# A helical minibinder for a DUF2059 domain-containing protein

The target is a DUF2059 domain-containing protein from Proteiniphilum sp. X52, possibly a single domain of it. The site is a mostly helical surface, rich in methionine and bordered by polar and charged residues.

Target sequence: MIMKKLFLLSILTIAFTASVVAQDKLSDIKHLLELINSEQMSQNMLNAMIPALKQQIASQVKENSAKEKIDKMMDALTNEMMEEVKELTHKLNSVELVNIYDKHFTQEEIKDLIEFYESPTGKKILVKSPEIAQELMNVMMIKYMPEFQMNLNKRFEELKQ

Starting binder, with 63 residues and two helices facing the site: MTPEEKEKEIIRRLRKASRKWVVLAVAAVISGNEVLMALVGYEGYQTFGEFAKELAKVAEEEE

Structure prediction before any mutation:
């Protein structure tokens, strides 16, 4: 009877300790995802695109009243997209990515990632990533996408046959 | 179709395209892949640019 109670207490202590360790790991993962801040990076990507689109539209529309109407519509659409980014990234970062990272990384590896992103180089990568993507997009748009689009259209016409 | 009906249909298609683009943009950002971010950015620029041209054309028809 006494030996059975001690065994049960040992099992409960082990289960409680494992639960506390698991909670610490999940907290570390959430901290890592906050450092990465994919919501802000996604919003920055959207904000970088809008001024270029407005300038392109302005060059194609002569009537000031039509230009103003389109600008207001694009601003409203941008606001809707910003809210959708916020909602989607919140769901992904609070539940889905936490669970995925918990499955694929140990807590020590999560802490290594945190240390990296808190370093000067890690911070720089996060800040520079949208700019690097923008520069690459410009290169692709000017140098490579016209030829790619031409080749794709040719293959599409061949499939109609 | 009237210009107003054309405009509403363009806006409906634009909102549908924007929701799809948001999903792709967030996925690209979460992946940490600048090439994928650039491809999604390029697709957005092309898609929203075409819708803006369609809206401008309808707006000028109302003159």
């Amino acid at each position: 009877m006494i030996m059975k109670k001690l065994f049960l207490l040992s099992i409960l202590t082990i289960a409680f300790t494992a639960s506390v360790v698991a909670q610490d790991k999940l907290s570390d993962i959430k901290h890592l995802l906050e450092l990465i801040n994919s919501e802000q990076m996604s919003q920055n990507m959207l904000n970088a695109m809008i001024p270029a689109l407005k300038q392109q539209i302005a060059s194609q529309v002569k009537e000031n009243s039509a230009k103003e109407k389109i600008d207001k519509m694009m601003d409203a659409l941008t606001n809707e997209m910003m809210e959708e980014v916020k909602e989607l990234t919140h769901k992904l970062n609070s539940v889905e990515l936490v669970n995925i990272y918990d499955k694929h990384f140990t807590q020590e590896e999560i802490k290594d990632l945190i240390e990296f992103y808190e370093s000067p180089t890690g911070k720089k990568i996060l800040v520079k990533s949208p700019e690097i993507a923008q520069e690459l997009m410009n290169v692709m748009m000017i140098k490579y996408m016209p030829e790619f689009q031409m080749n794709l259209n040719k293959r599409f016409e061949e499939l109609k046959q | 179709m009237t210009p107003e009906e054309k405009e509403k249909e363009i806006i409906r298609r634009l909102r549908k395209a924007s929701r799809k683009w948001v999903v792709l943009a967030v996925a690209a950002v979460i992946s940490g892949n600048e090439v994928l971010m650039a491809l999604v950015g390029y697709e957005g620029y092309q898609t929203f640019g075409e819708f803006a041209k369609e809206l401008a054309k309808v707006a000028e028809e109302e003159e």

All structures and binding outcomes here are computed predictions, not measurements. Each candidate is built on and compared with the working design, the best so far. Substituted residues always belong to the binder, and their contact partners to the target.

## The second helix and the Lys69 edge

The first candidate has alanine in place of Tyr42, which touches target Met137, Met141 and Met145, and methionine in place of Tyr45, which touches Ala52 and Met141. Predicted affinity is about the same, and the working design stands. Binder Ala42 retains only Met141, while the new methionine meets Met49, Ala52, Leu53 and Met137, so losses and gains may cancel.

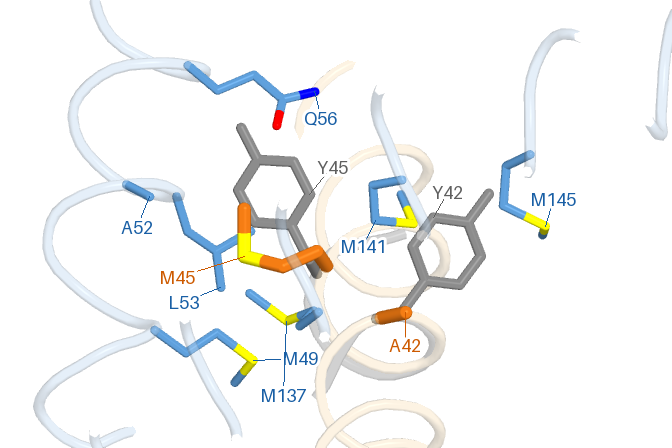
Alanine for Tyr42 and methionine for Tyr45 near target Met49, Leu53 and Met141, with old side chains gray, new ones orange and target residues blue. Each close-up shows one of several predicted models, with close polar atoms joined by dashes; only those that persist from model to model count as bonds in the text.

Next comes leucine in place of Gly41, which only grazes target Met45, Met49 and Met137. This is predicted to be helpful and is carried forward. The leucine lies against target Met45, Ala133 and Met137, probably filling space that glycine leaves empty.

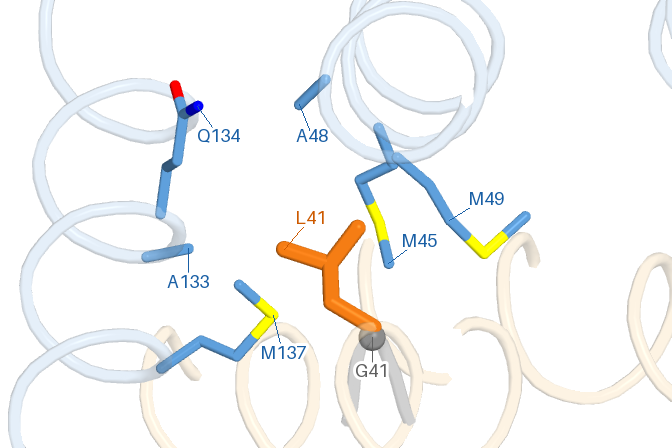
Leucine for Gly41, with target Met45, Ala133 and Met137.

Aspartate in place of Glu7 shortens the side chain that forms a salt bridge with target Lys69. Predicted affinity hardly moves, and glutamate stays. The bridge survives, suggesting that either acid can reach the flexible lysine.

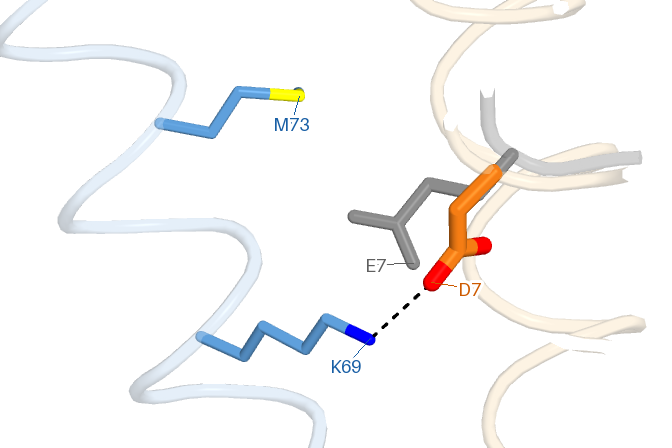
Aspartate for Glu7, with target Lys69 and Met73.

Glutamine in place of Met37, a neighbor of target Met45 and Ala133, is paired with methionine in place of Tyr45, which now touches Ala52, Leu53 and Met141 and hydrogen bonds to Gln56. The pair is predicted to be harmless but is not adopted. The glutamine trades Ala133 for a hydrogen bond to Ser129, and the methionine trades Met141 and Gln56 for Met49, apparently an even exchange.

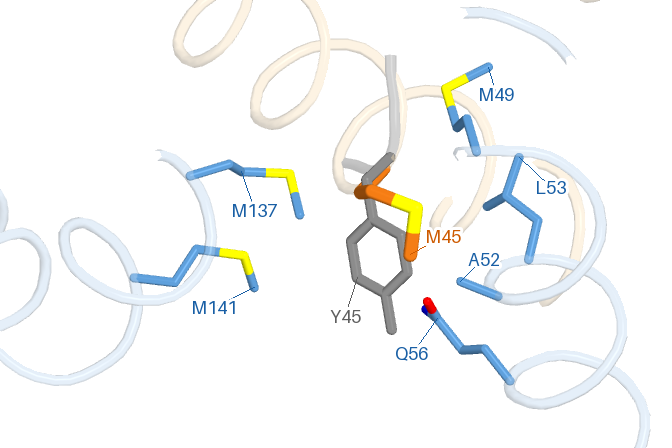
Methionine for Tyr45, with target Met49, Ala52, Leu53 and Gln56.

## The hydrophobic center and its borders

This candidate carries isoleucine in place of both Val26 and Val35, glutamine in place of Leu41 and phenylalanine in place of Glu60. Val26 touches target Val85, Leu88 and Thr89, Val35 touches Leu136, Leu41 lies by Met45, Ala133 and Met137, and Glu60 skims the loop around Lys62. Predicted affinity is lower, and the set is dropped. Both isoleucines keep their partners and the phenylalanine meets target Glu63. The glutamine hydrogen bonds to the backbone of target Met45 but loses Ala133 and Met137. No single cause can be assigned.

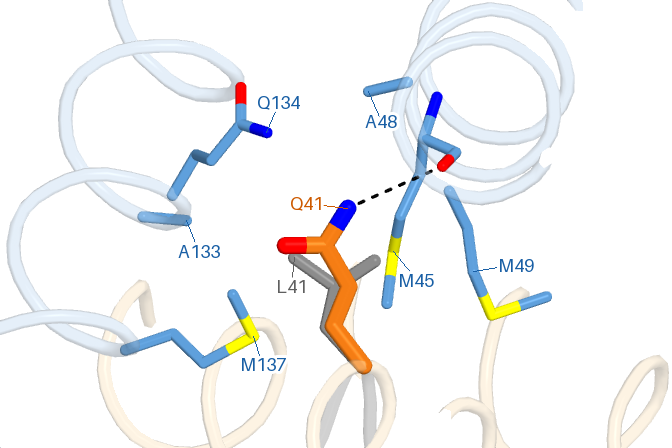
Glutamine for Leu41, with target Met45, Ala133 and Met137.

Methionine in place of Val23, which brushes target Leu88, accompanies valine in place of both Leu41 and Ala38, the latter set against Ala133, Leu136 and Met137. The combination is predicted to be harmful and is discarded. The methionine engages Leu88 and binder Val38 adds Met140, but binder Val41 exchanges target Met45 and Ala133 for Met49. Valine may be too bulky at 38 or too short at 41, and its branching is unfavorable in helices.

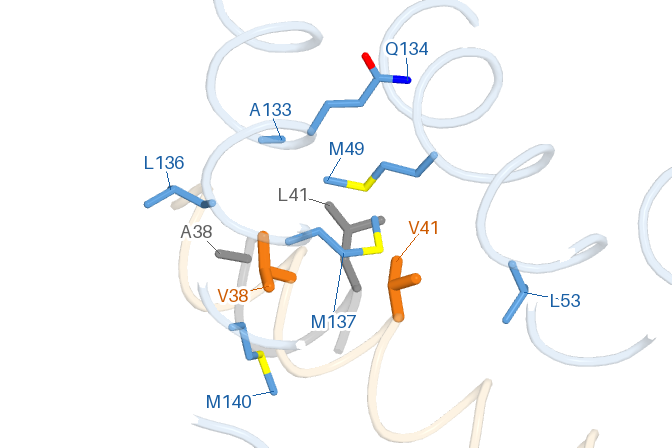
Valine for Ala38 and Leu41, with target Met49, Leu136, Met137 and Met140.

The next candidate has proline in place of Ser18, phenylalanine in place of Tyr42 and arginine in place of Glu63. The serine touches target Leu77 and Met81, the tyrosine Met141 and Met145, and the glutamate the target's like-charged Glu63. Predicted affinity is far lower, so none is kept. Contacts explain little: proline keeps both partners, phenylalanine swaps Met145 for Met137, and arginine makes only a glancing contact. A plausible cause is that proline, lacking an amide hydrogen, disrupts the first helix.

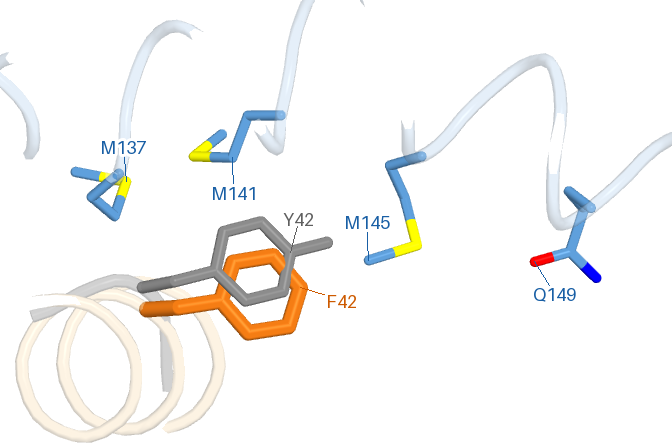
Phenylalanine for Tyr42, with target Met137, Met141 and Met145.

Glutamine in place of Leu41, the neighbor of target Met45, Ala133 and Met137, now appears alone. It is predicted to be harmless, though leucine stays. Glutamine lies against target Met45 and Gln134, suggesting that filling this space matters more than being strictly nonpolar. The earlier loss with this glutamine therefore probably involves its companion substitutions.

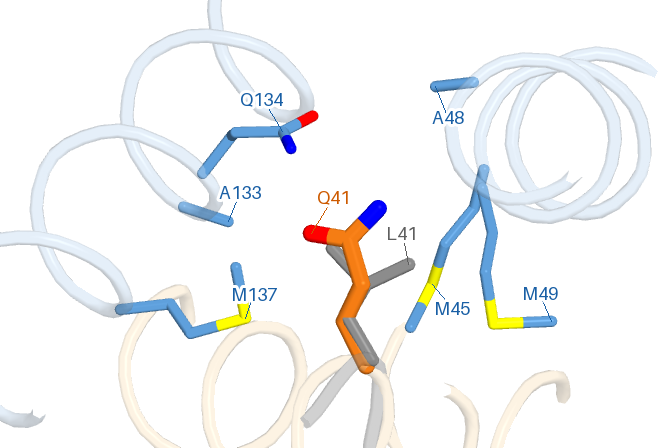
Glutamine for Leu41, with target Met45 and Gln134.

Isoleucine in place of both Val22 and Leu39 joins aspartate in place of Val29 and valine in place of Ile30. Val22 touches target Met81, Glu84 and Val85, and Leu39 touches Met140. Val29 meets Ser38, Met41, Ser42 and Met45, and Ile30 meets Leu92 and Leu97. The set is predicted to be very harmful and is rejected. Positions 22 and 30 keep their partners, while 39 loosens. The aspartate hydrogen bonds to target Ser42 but loses Ser38 and Met45. Partly burying its charge may cost more than those bonds repay.

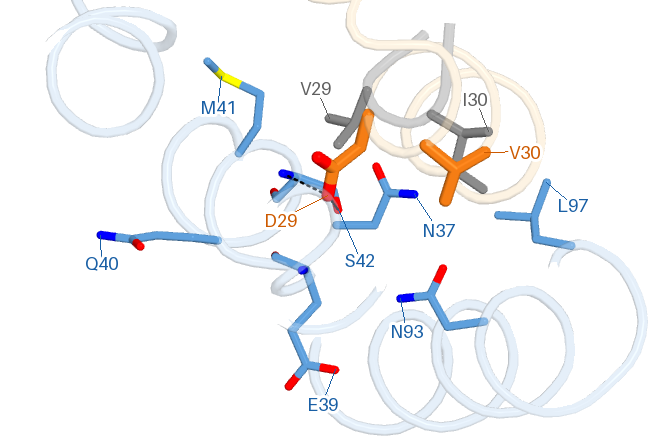
Aspartate for Val29 and valine for Ile30, with target Met41, Ser42 and Leu97.

## Along the second helix

Tryptophan in place of Glu34 is combined with arginine in place of Glu43. Glu34 hydrogen bonds to target Ser129 and touches Ile132 and Ala133, whereas Glu43 has no lasting partner. Predicted affinity is essentially unchanged, and neither is retained. Tryptophan keeps the hydrogen bond and Ile132, and arginine finds no partner, so the added bulk seems to buy little.

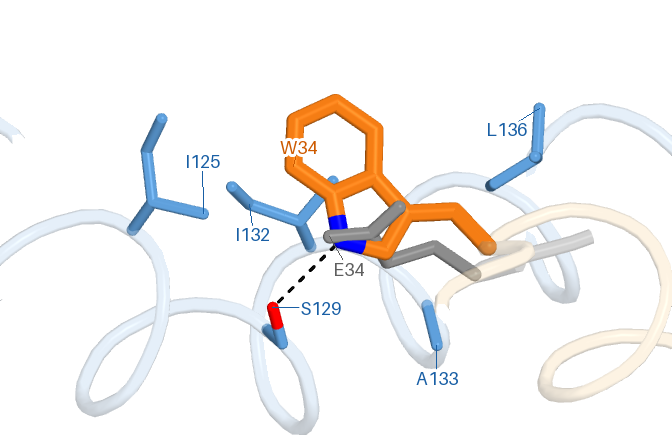
Tryptophan for Glu34, with target Ser129, Ile132 and Ala133.

Another candidate brings asparagine in place of Ala38, isoleucine in place of Leu39, phenylalanine in place of Leu55 and arginine in place of Glu60. Respectively, the old residues meet target Ala133, Leu136 and Met137; Met140; Met73; and, faintly, the Lys62 loop. Predicted affinity falls, and the working design stands. Phenylalanine adds Lys69 and Ile70 and arginine skims Gln60, but asparagine keeps only Met137 and isoleucine loses Met140. A polar amide may suit the nonpolar patch at 38 poorly.

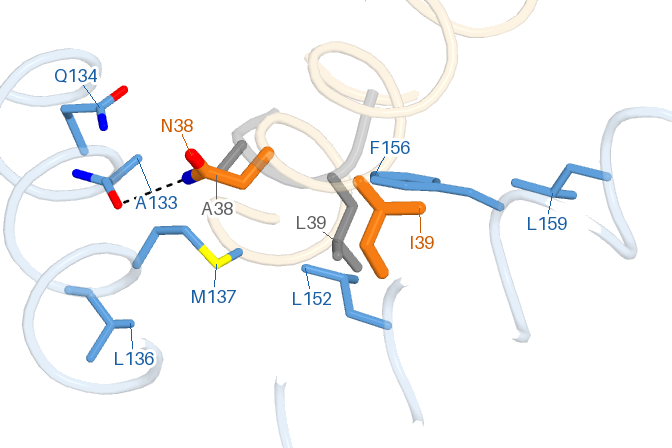
Asparagine for Ala38 and isoleucine for Leu39, with target Ala133, Leu136 and Met137.

Serine in place of Ala52, which touches target Ile57, comes with aspartate in place of Glu63, which sits near the target's Glu63. The pair is predicted to be neutral and is left behind. Serine still touches Ile57 and aspartate still faces a like charge, so the local chemistry changes little.

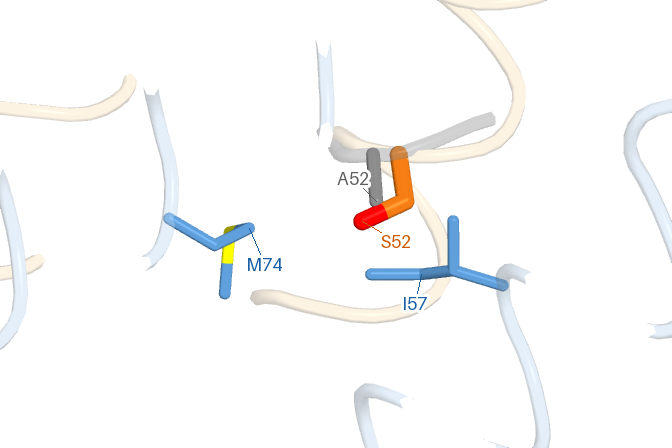
Serine for Ala52, with target Ile57 and Met74.

Isoleucine in place of Leu39, the partner of target Met140, is then tested alone. Predicted affinity holds steady, and leucine remains. Isoleucine only grazes Met140, implying that this contact contributes little and that this substitution alone does not explain the earlier losses.

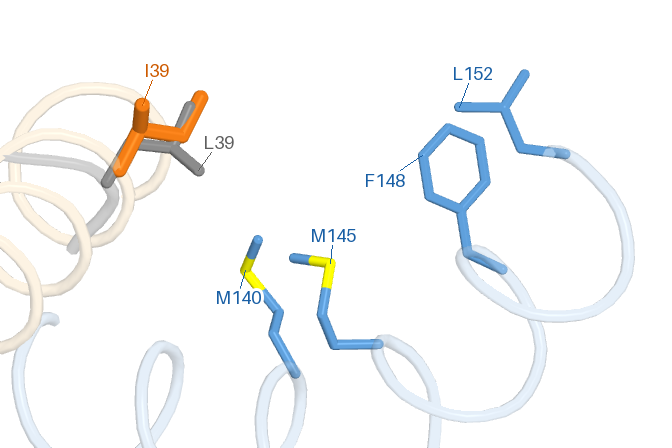
Isoleucine for Leu39, with target Met140 and Met145.

Proline in place of Glu34 removes the glutamate beside target Ser129, Ile132 and Ala133, while methionine in place of Tyr45 removes the ring by Ala52, Leu53, Gln56 and Met141. Predicted affinity is higher, and both enter the working design. The methionine meets Met49, Ala52 and Leu53, and the proline has only faint contacts. Proline may help by stabilizing the start of the second helix, where it is well tolerated. This methionine's earlier pairings were neutral, but neither substitution is isolated.

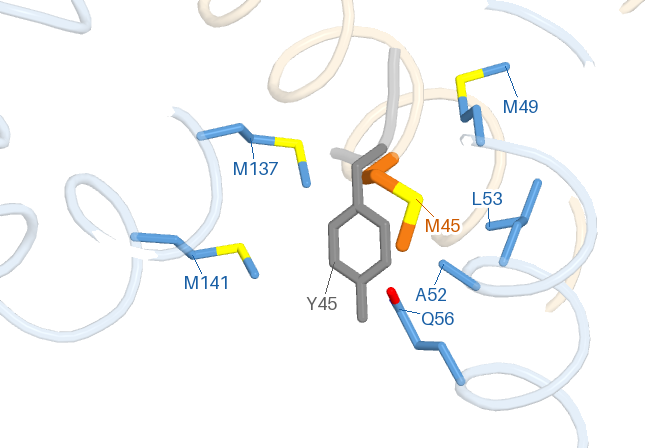
Methionine for Tyr45, with target Met49, Ala52 and Leu53.

The following candidate has aspartate in place of Glu7, methionine in place of Ala38, threonine in place of Leu41 and tyrosine in place of Glu43. Glu7 pairs with target Lys69 and Glu43 is free, while Ala38 and Leu41 share the patch around Ala133 and Met137. Predicted affinity is much lower, and all are discarded. The salt bridge persists and tyrosine stays free, but the binder shifts: position 38 now meets Met140, position 41 meets Met141, and binder Val29 and Ile30 lose contacts. Enlarging 38 while shortening 41 probably spoils the central fit.

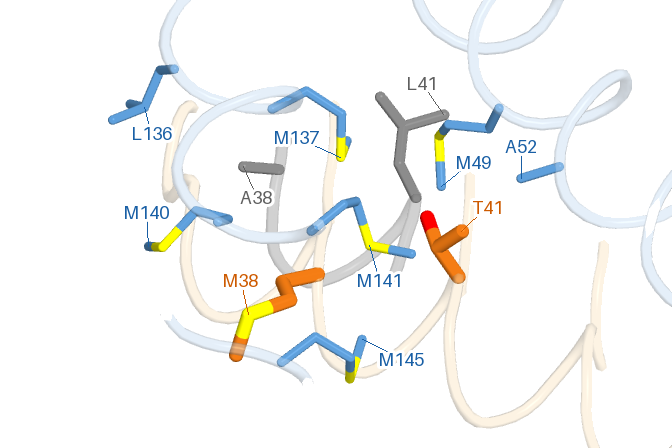
Methionine for Ala38 and threonine for Leu41, with target Met137, Met140 and Met141.

## Both helices and the binder's tail

Alanine in place of both Leu14 and Tyr42 is joined by glutamine in place of Glu63. The leucine touches target Leu77, the tyrosine touches Met141 and Met145, and the glutamate lies near the target's Glu63. The set is predicted to be helpful and is carried forward. Both alanines make less contact, while glutamine hydrogen bonds to target Glu63. Relief of charge repulsion may contribute, as may a closer fit around the smaller side chains.

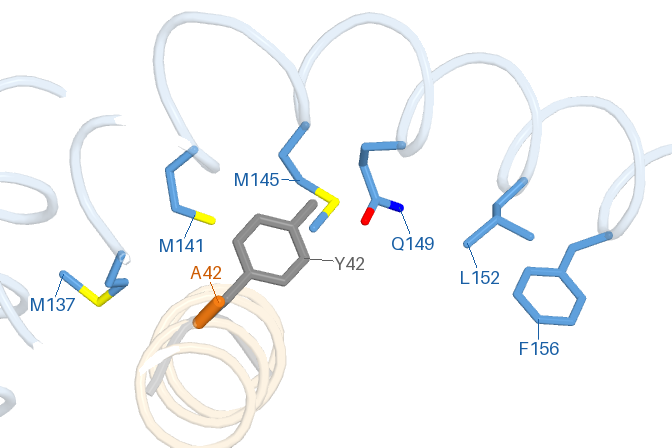
Alanine for Tyr42, with target Met137, Met141 and Met145.

Next are valine in place of Ile10, leucine in place of Ala25, glutamate in place of Lys57 and aspartate in place of Ala59. Ile10 and Lys57 have no lasting partners, Ala25 touches target Met45, and Ala59 touches Ala66. Predicted affinity is higher, and all are adopted. Leucine adds Ser42, while aspartate forms a salt bridge with Lys69 and hydrogen bonds to Ser65 and the Ala66 backbone. Positions 10 and 57 stay free, so fuller packing and the new polar bonds are the likelier contributors.

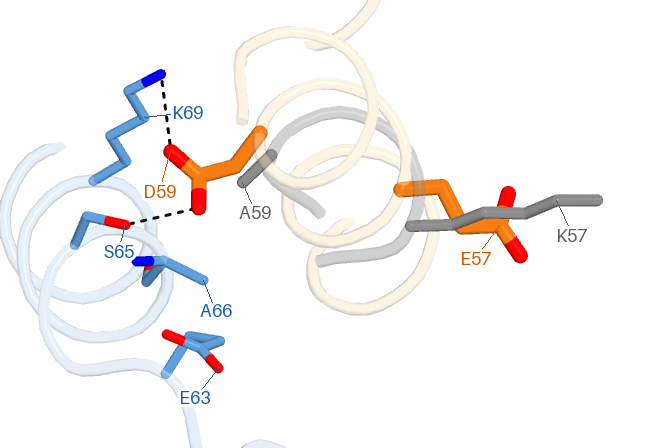
Aspartate for Ala59 and glutamate for Lys57, with target Ser65, Ala66 and Lys69.

Isoleucine in place of both Met37 and Ala38 comes with leucine in place of the unpartnered Glu43. Met37 touches target Met45 and Ala133, and Ala38 touches Leu136 and Met137. This is predicted to be harmful, and the working design stands. Position 43 stays free, and the Ala133 contact passes from 37 to 38. Binder Leu41 loses Ala133 and Gln134, suggesting that the branched side chains crowd it away.

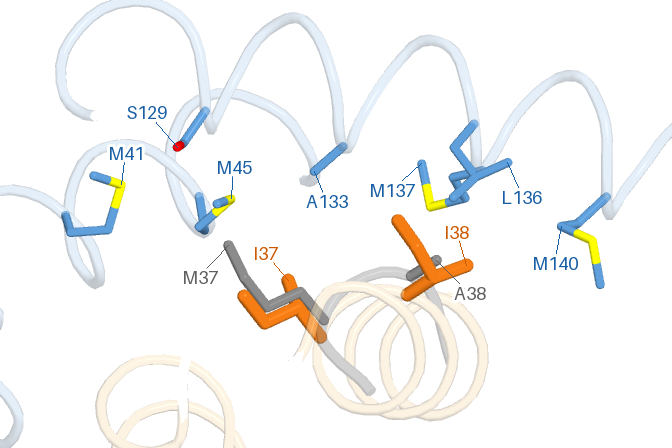
Isoleucine for Met37 and Ala38, with target Met45, Ala133, Leu136 and Met137.

Valine in place of Ser18 and phenylalanine in place of Val22 alter two neighbors of target Met81, with Val22 also touching Glu84 and Val85. With them comes leucine in place of Pro34, which skims Ala133 and Leu136. Predicted affinity drops sharply, and none is kept. Valine moves to Leu77, phenylalanine trades Glu84 for Leu46, and leucine meets Ser129 and Ile132. Binder Trp21 loses Met81, which hints at overcrowding, although removing the proline may also matter.

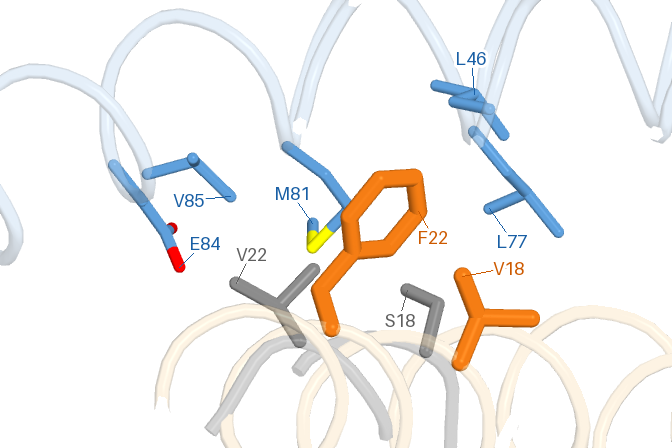
Valine for Ser18 and phenylalanine for Val22, with target Leu46, Leu77, Met81 and Val85.

## What the target wants from a binder

The best design overall is the candidate that introduces Leu25 and Asp59. It also carries Val10, Ala14, Pro34, Leu41, Ala42, Met45, Glu57 and Gln63. Its predicted affinity is far higher than the starting binder's, and its interface is modelled with confidence.

Final sequence: MTPEEKEKEVIRRARKASRKWVVLLVAAVISGNPVLMALVLAEGMQTFGEFAKELAEVDEEEQ

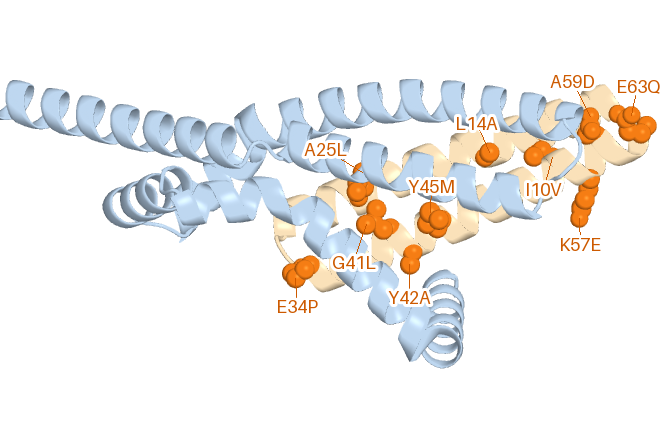
The final complex, with the target pale blue, the binder pale orange and side chains that differ from the start as orange spheres.

The predictions favor a broad nonpolar face. Binder Trp21, Val22, Leu25, Met45 and Phe48 cover the target's center around Met45, Met49, Leu53 and Met81, flanked by binder Val26, Val29 and Ile30 at one end and Ile11 and Leu55 at the other. The clearest single lesson is binder position 41, where leucine outperforms glycine and glutamine does about as well as leucine.

At the rim, the predictions favor complementary charges: binder Glu7, Asp59 and Glu62 pair with target Lys69, and binder Arg15 and Arg19 with target Glu80 and Glu84. Neutral glutamine at binder position 63 and proline at the start of the second helix belong to favorable combinations.

They also favor keeping binder Ala38 and Ser18 small, since every replacement belongs to a candidate with lower predicted affinity. Other features to avoid are proline within the first helix, a bulky ring at 22, a charge at 29 and short branched side chains at 41. These cautions all rest on combined substitutions, so each individual cause remains an inference.